The target is an ABM domain-containing protein from Sphingomonadaceae.

Target sequence: MLLEIAEIEVRPGAEDEFARAMRETGVPHLAACEGVVSARFGRGVENPSKFTFNVVWTSMEAHQAVRDLEDFGKFRAAFGDLTIGGAMSHYEMDEALAGPSA

Starting binder sequence: QSLKELLESLPLEELEKAVEEQASFFPGGKEIAEKIKELIGDPDKFEEAAEKLGENYDASDPELFSEFFFLGSFKQKLAERLQ

The predicted pose of the binder on its target:
Amino acid sequence: MLLEIAEIEVRPGAEDEFARAMRETGVPHLAACEGVVSARFGRGVENPSKFTFNVVWTSMEAHQAVRDLEDFGKFRAAFGDLTIGGAMSHYEMDEALAGPSA
Amino acid sequence: QSLKELLESLPLEELEKAVEEQASFFPGGKEIAEKIKELIGDPDKFEEAAEKLGENYDASDPELFSEFFFLGSFKQKLAERLQ
């Protein structure tokens, strides 16, 4: 399984609008894409204008294939003009080990 | 560090390698990598192209979306190589 960690920077002052757009529209559509095992969205603690998406894909091939999916298009569209920076990193993931608080 | 400064601080062969490594991680990344390879030898021209991408960025456009994240990740990778 492939983990994608996206880091997004939004315009100062647009953070609540971006978070709302992602929670209501963006992330639900991202999570609906074929090849997505799970999708998590988070807001930066040290820098509240930064956000993260943690997406587990079945494979890099599945990630490469999403460009034409309608749900991914709706995910992209939910960004609007609010973002000013972004980067991604990818990791091959071993199985999760559950902790006592799981 | 500006994108221009990063491009000027590394040999062209290393810049091309970094671009090629990025291509497999992004939808449409091979096409983006080819565009970038045409520009990485001219830091002023590359910086101008990056500014135009930012000015014309539309997240709903699949090509512009991929280019935006490719460029951000490329810049981050170059900064790491200088460390």

All structures and outcomes here are computed predictions, and none has been measured in the laboratory.

## Step 1: F65S

F65, in the binder's helix 5, rests against the target's F72, R76 and F79. What happens when it becomes serine?

Predicted binding is greatly reduced, and the starting design remains the incumbent. The variant cannot be placed reliably on the target, probably because a small polar side chain cannot replace the ring's nonpolar packing.

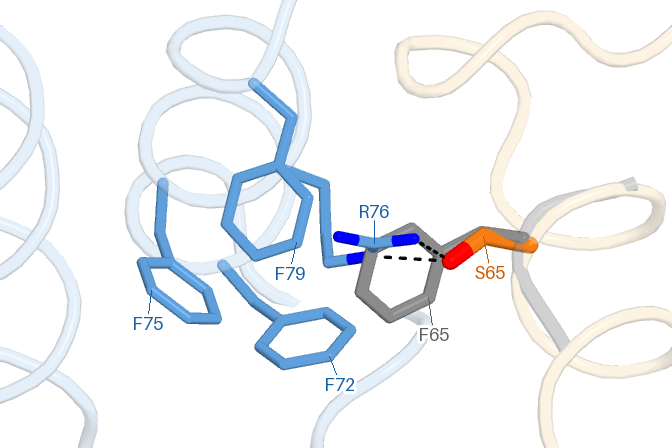
F65S beside target F72, F75, R76 and F79, with the old side chain gray, the new one orange and target residues blue. In every panel, a dashed line is a polar contact in that particular model; only those that persist from model to model count as bonds in the text.

## Step 2: F69Y

Also in helix 5, binder F69 contacts target I8, F79, G86, A87 and M88. What does adding a hydroxyl do?

Predicted affinity rises, and F69Y joins the incumbent. Tyrosine keeps most of the packing, trades target A87 for G85, and hydrogen-bonds to T83. Elsewhere, binder F25 and Q76 reach target H90 and A87, respectively, while binder A59 loosens from target F79. The likely benefit is a polar anchor added without sacrificing the ring.

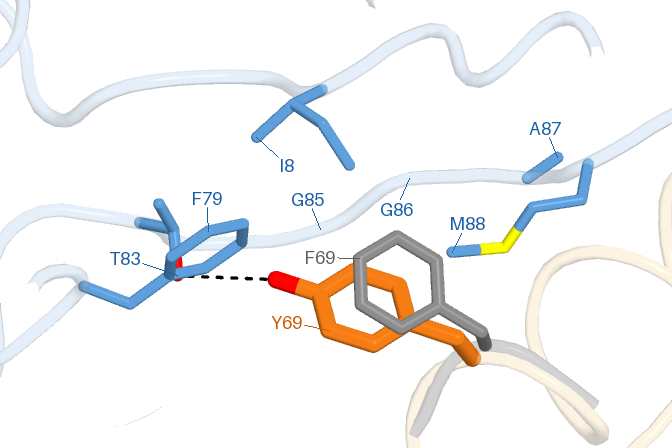
F69Y among target I8, F79, T83 and G85 to M88.

## Step 3: E80R

Binder E80, in helix 5, has no lasting contact with the target. Does reversing its charge matter?

Predicted binding is essentially unchanged, so the incumbent keeps E80. Arginine finds no steady partner either, suggesting that this position lies outside the interface.

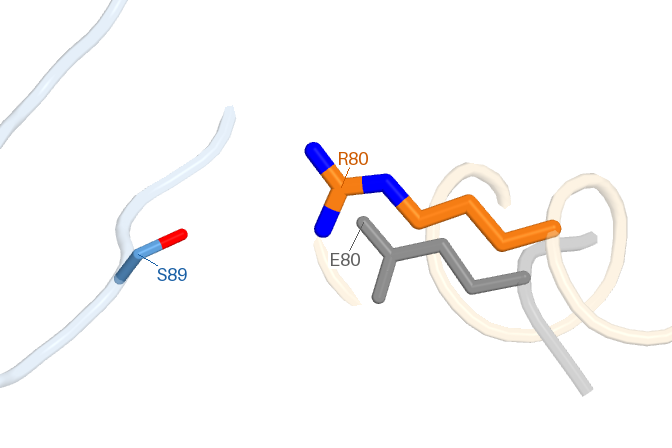
E80R with target S89.

## Step 4: F65E

In the incumbent, F65 lies against target R76 and F79. How does glutamate fare beside that arginine?

The substitution is predicted to be severely damaging and is dropped. No dependable binding arrangement emerges. Any charge attraction apparently fails to repay the loss of aromatic packing.

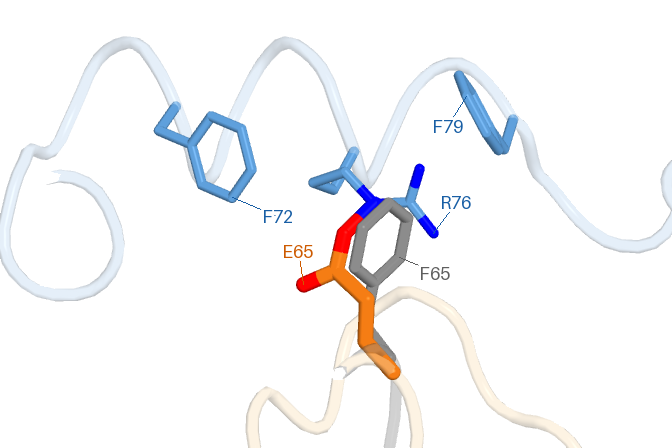
F65E near target F72, R76 and F79.

## Step 5: S73D

Binder S73, in helix 5, touches target A87 and hydrogen-bonds to the backbone of M88. What follows from an aspartate here?

Predicted affinity falls steeply, and S73 stays. The binder's placement becomes uncertain. Serine's hydroxyl can donate a hydrogen bond whereas charged aspartate cannot, so the substitution may leave an unsatisfied charge against the target strand.

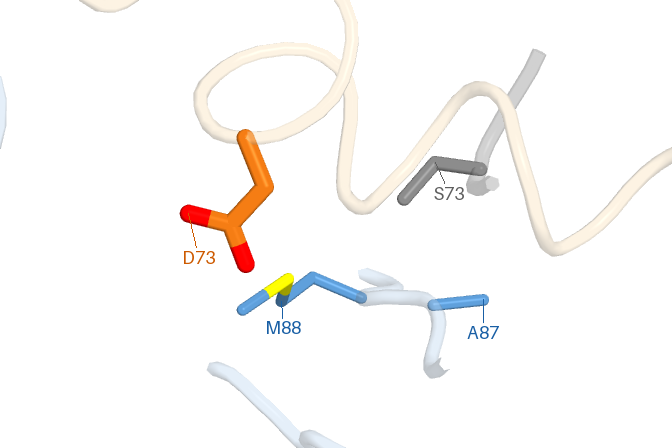
S73D laid onto the earlier design's pose, beside target A87 and M88.

## Step 6: F68W

From helix 5, binder F68 leans on target strand residues I84 and G85. What is the effect of a larger ring system?

The modelled interface deteriorates sharply, and F68 is retained. Tryptophan touches the same residues, while binder Q76 loses target A87. Its bulk may disturb how the helix sits, though the contacts hardly explain so large a decline.

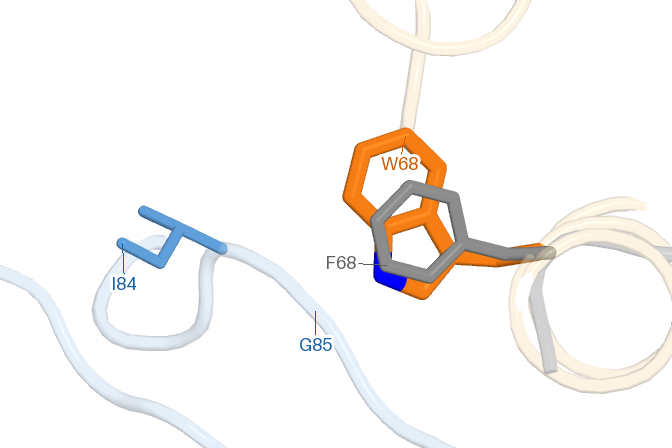
F68W against target I84 and G85.

## Step 7: G72T

Binder G72, in helix 5, only grazes target G86 and A87. What happens when it gains a side chain?

Predicted binding is reduced, so glycine stays. Threonine contacts target G85 and hydrogen-bonds to the G86 backbone. Binder A59, S73 and K77 gain contacts too, but binder Y69 loses target M88, and binder S60 loses target A77. A branched side chain plausibly shifts a close fit between helix and strand.

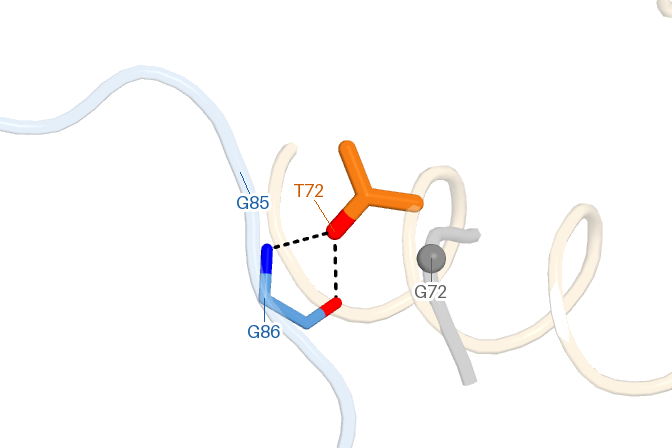
G72T next to target G85 and G86.

## Step 8: F65I

Binder F65 contacts target R76 and F79. How does isoleucine, another hydrophobic residue, compare?

Predicted affinity drops a long way, and the incumbent stands. The variant has no reliable docked position. Hydrophobicity alone seems insufficient here without a ring's reach and flat face.

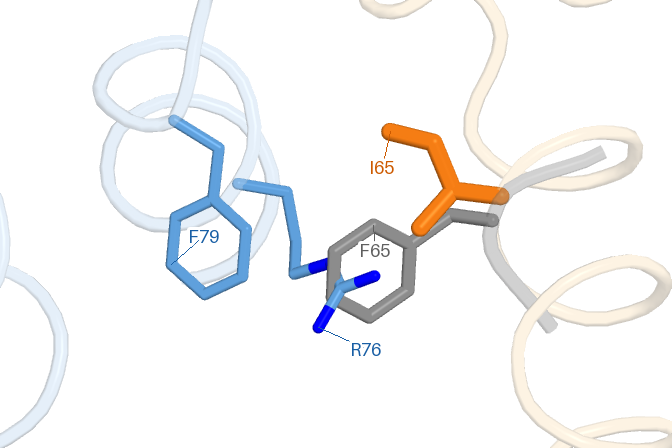
F65I with target R76 and F79.

## Step 9: A59P

A59, in a binder loop, brushes target R76, A77, F79 and G80. What does a rigid proline change?

It is predicted to be tolerated, with no clear gain, and is not carried forward. Proline meets target F79 and G80, and its backbone hydrogen-bonds to R76. Binder Y57 and F65 gain target T83 and F72, respectively, while binder P27 loses target H63. The compact ring appears to fit, but added contacts need not raise predicted affinity.

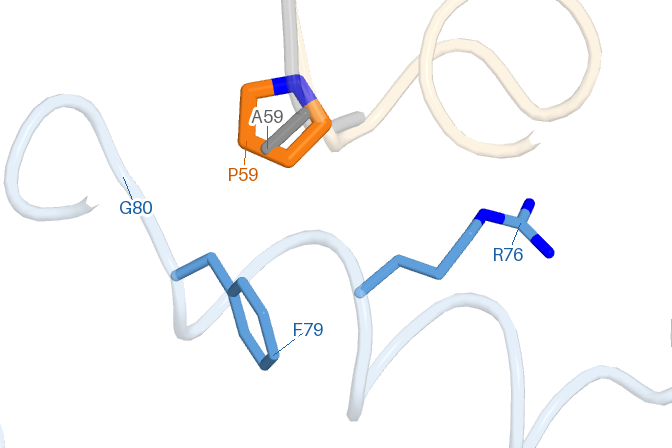
A59P beside target R76, F79 and G80.

## Step 10: K77R

Binder K77, in helix 5, lacks a steady target partner. Does a different positive side chain make a difference?

The modelled interface improves, and K77R enters the incumbent alongside F69Y. Arginine hydrogen-bonds to target S89 and the backbone of M88. Its longer reach and multiple donors probably engage the strand where lysine does not.

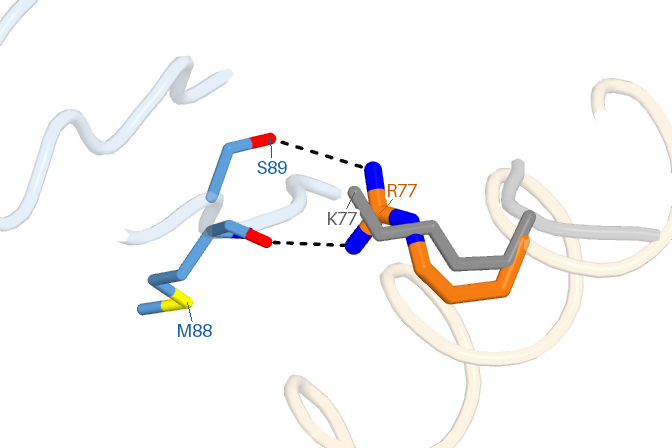
K77R with target M88 and S89.

## Step 11: P27M

Binder loop residue P27 sits against target helix residues H63, Q64 and R67. How does a flexible methionine fare?

Predicted binding is much reduced, and proline is kept. The binder docks differently, with methionine against target I5, A6, E7, A87, M88 and S89, and its backbone hydrogen-bonded to E7. Proline may shape the loop in a way that supports the original arrangement.

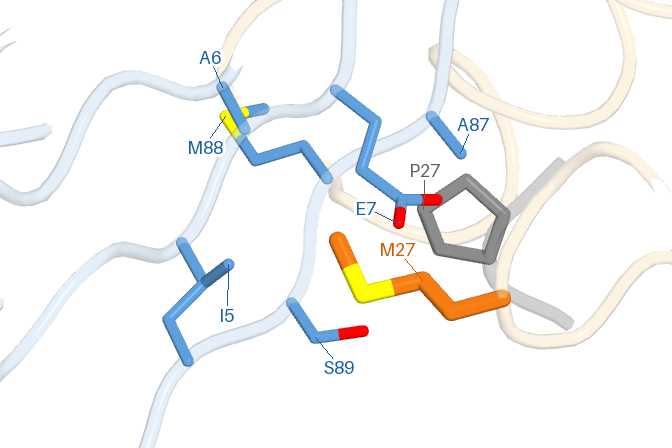
P27M with the old binder laid onto the new pose, near target I5 to E7 and A87 to S89.

## Step 12: S66D

Binder S66, in helix 5, makes no persistent target contact. What does a negative charge do here?

S66D is predicted to be advantageous and becomes part of the incumbent. Aspartate lies against target R67 and forms a salt bridge with it. Binder P62 also gains R67, and binder F26 reaches target H90. Charge pairing likely steadies the arginine and the packing around it.

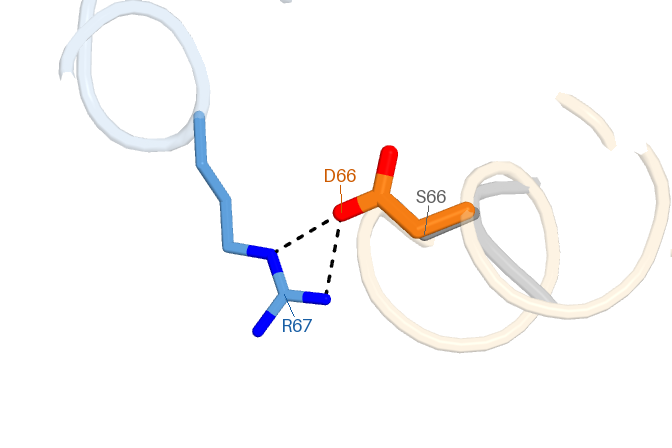
S66D beside target R67.

## Step 13: F65S

With Y69, R77 and D66 in place, binder F65 touches target F72, R76 and F79. How does serine do in this setting?

Predicted affinity again falls heavily, leaving the incumbent as it is. Serine hydrogen-bonds to target R76, which also draws in binder D66 and Y69, and binder E31 pairs with target R67. However, binder S60 and P62 lose their packing. The new interactions seem a poor substitute for the ring.

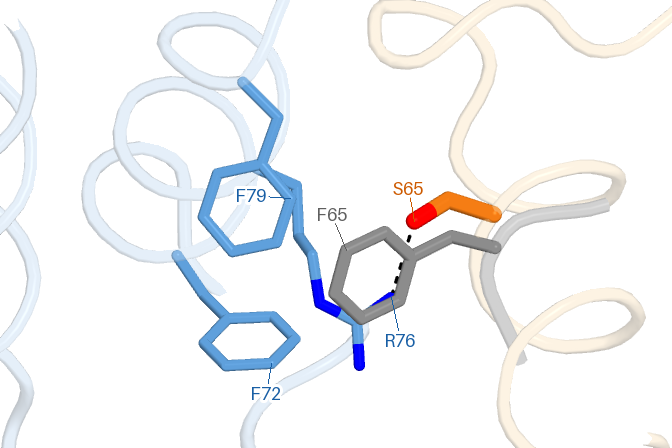
F65S among target F72, R76 and F79.

## Step 14: Y69F

Binder Y69 contacts target I8, F79, G85, G86 and M88 and hydrogen-bonds to T83. What happens if its hydroxyl is now removed?

The modelled interface deteriorates, so tyrosine stays. Phenylalanine packs similarly but cannot make the T83 bond. Binder F25 and F26 lose target H90, and binder Q76 loses target A87. This mirrors step 2 and suggests that the hydroxyl helps position the whole binder.

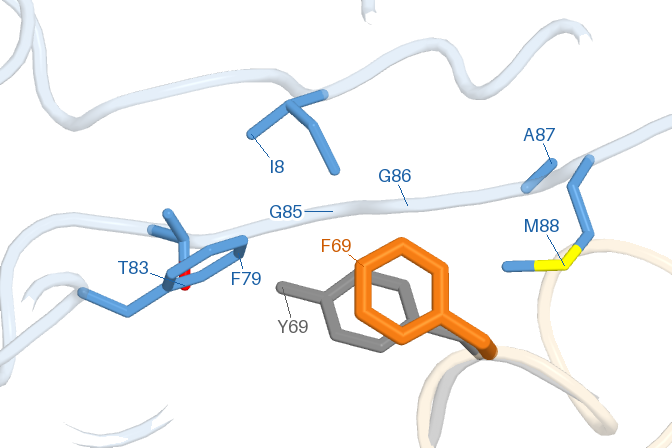
Y69F with target I8, F79, T83 and G85 to M88.

## Step 15: A59I

Binder A59 makes only glancing contact with target R76, F79 and G80. What does a larger hydrophobic residue bring to this loop?

It is predicted to be highly damaging and is discarded. Isoleucine meets target A77, F79 and G80, while binder S60 loses A77. Since proline is tolerated, branched bulk may be the problem, although the contacts leave the size of the effect unexplained.

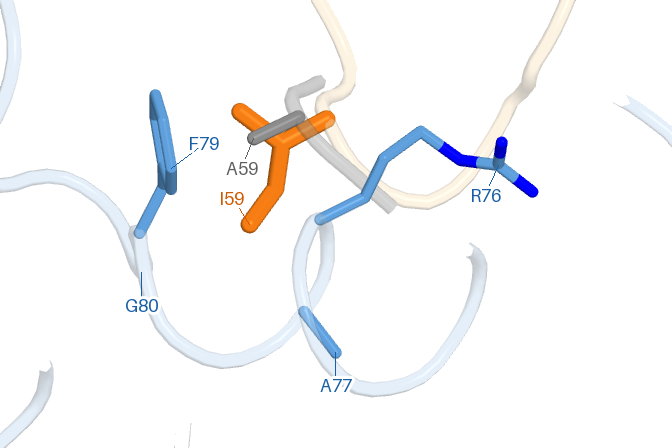
A59I near target R76, A77, F79 and G80.

## Step 16: F65W

Binder F65 still lies against target F72, R76 and F79. How does tryptophan compare?

Predicted binding is about the same, and the incumbent keeps phenylalanine. Tryptophan holds target R76 and F79 and exchanges F72 for F75. Set against serine, glutamate and isoleucine, this suggests that the site needs an aromatic face but allows some variation in size.

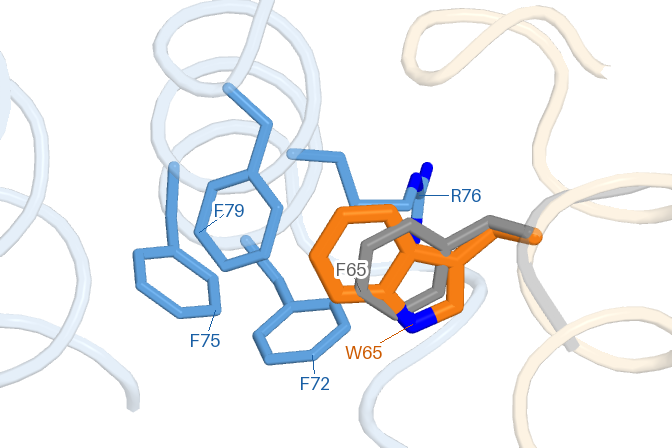
F65W among target F72, F75, R76 and F79.

## Step 17: F26W

Binder loop residue F26 touches target M88 and H90. What does enlarging this ring do?

Predicted affinity holds roughly level, and the substitution is not adopted. Tryptophan keeps M88 but loses H90, while binder E31 forms a salt bridge with target R67. These changes may offset each other.

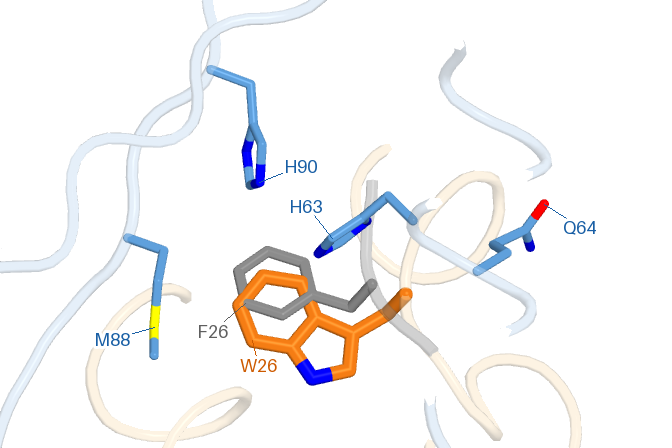
F26W with target H63, Q64, M88 and H90.

## What the predictions favor

The best design carries S66D/F69Y/K77R. Its predicted binding is greatly improved over the start, and its interface is modelled with confidence.

Final binder sequence: QSLKELLESLPLEELEKAVEEQASFFPGGKEIAEKIKELIGDPDKFEEAAEKLGENYDASDPELFDEFYFLGSFKQRLAERLQ

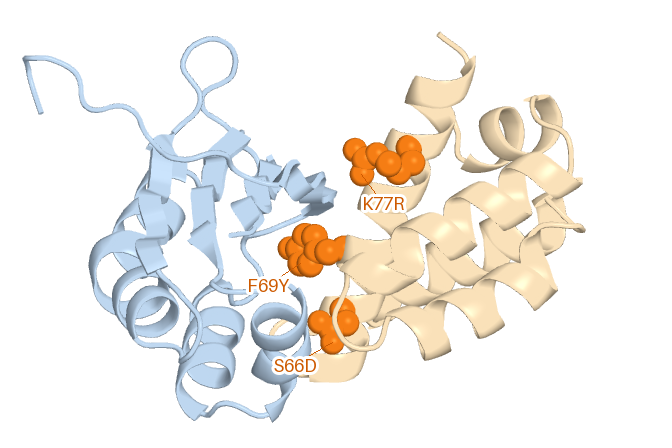
The final complex, with the target pale blue, the binder pale orange and the S66D/F69Y/K77R side chains as orange spheres.

The predictions favor an interface built on the aromatic residues of binder helix 5. They call for phenylalanine or tryptophan at 65, against target R76 and F79; phenylalanine rather than tryptophan at 68, against target I84 and G85; and tyrosine at 69, which combines packing with a hydrogen bond to target T83.

Around this core, they favor polar residues with specific partners: aspartate at 66 for target R67, serine at 73 for the target M88 backbone, and arginine at 77 for that backbone and S89. Binder F25, F26 and P27 supply further packing.

The models argue against losing the ring at binder position 65, putting aspartate at 73, replacing P27 with methionine, or adding branched bulk at 59 or 72, even when new contacts appear.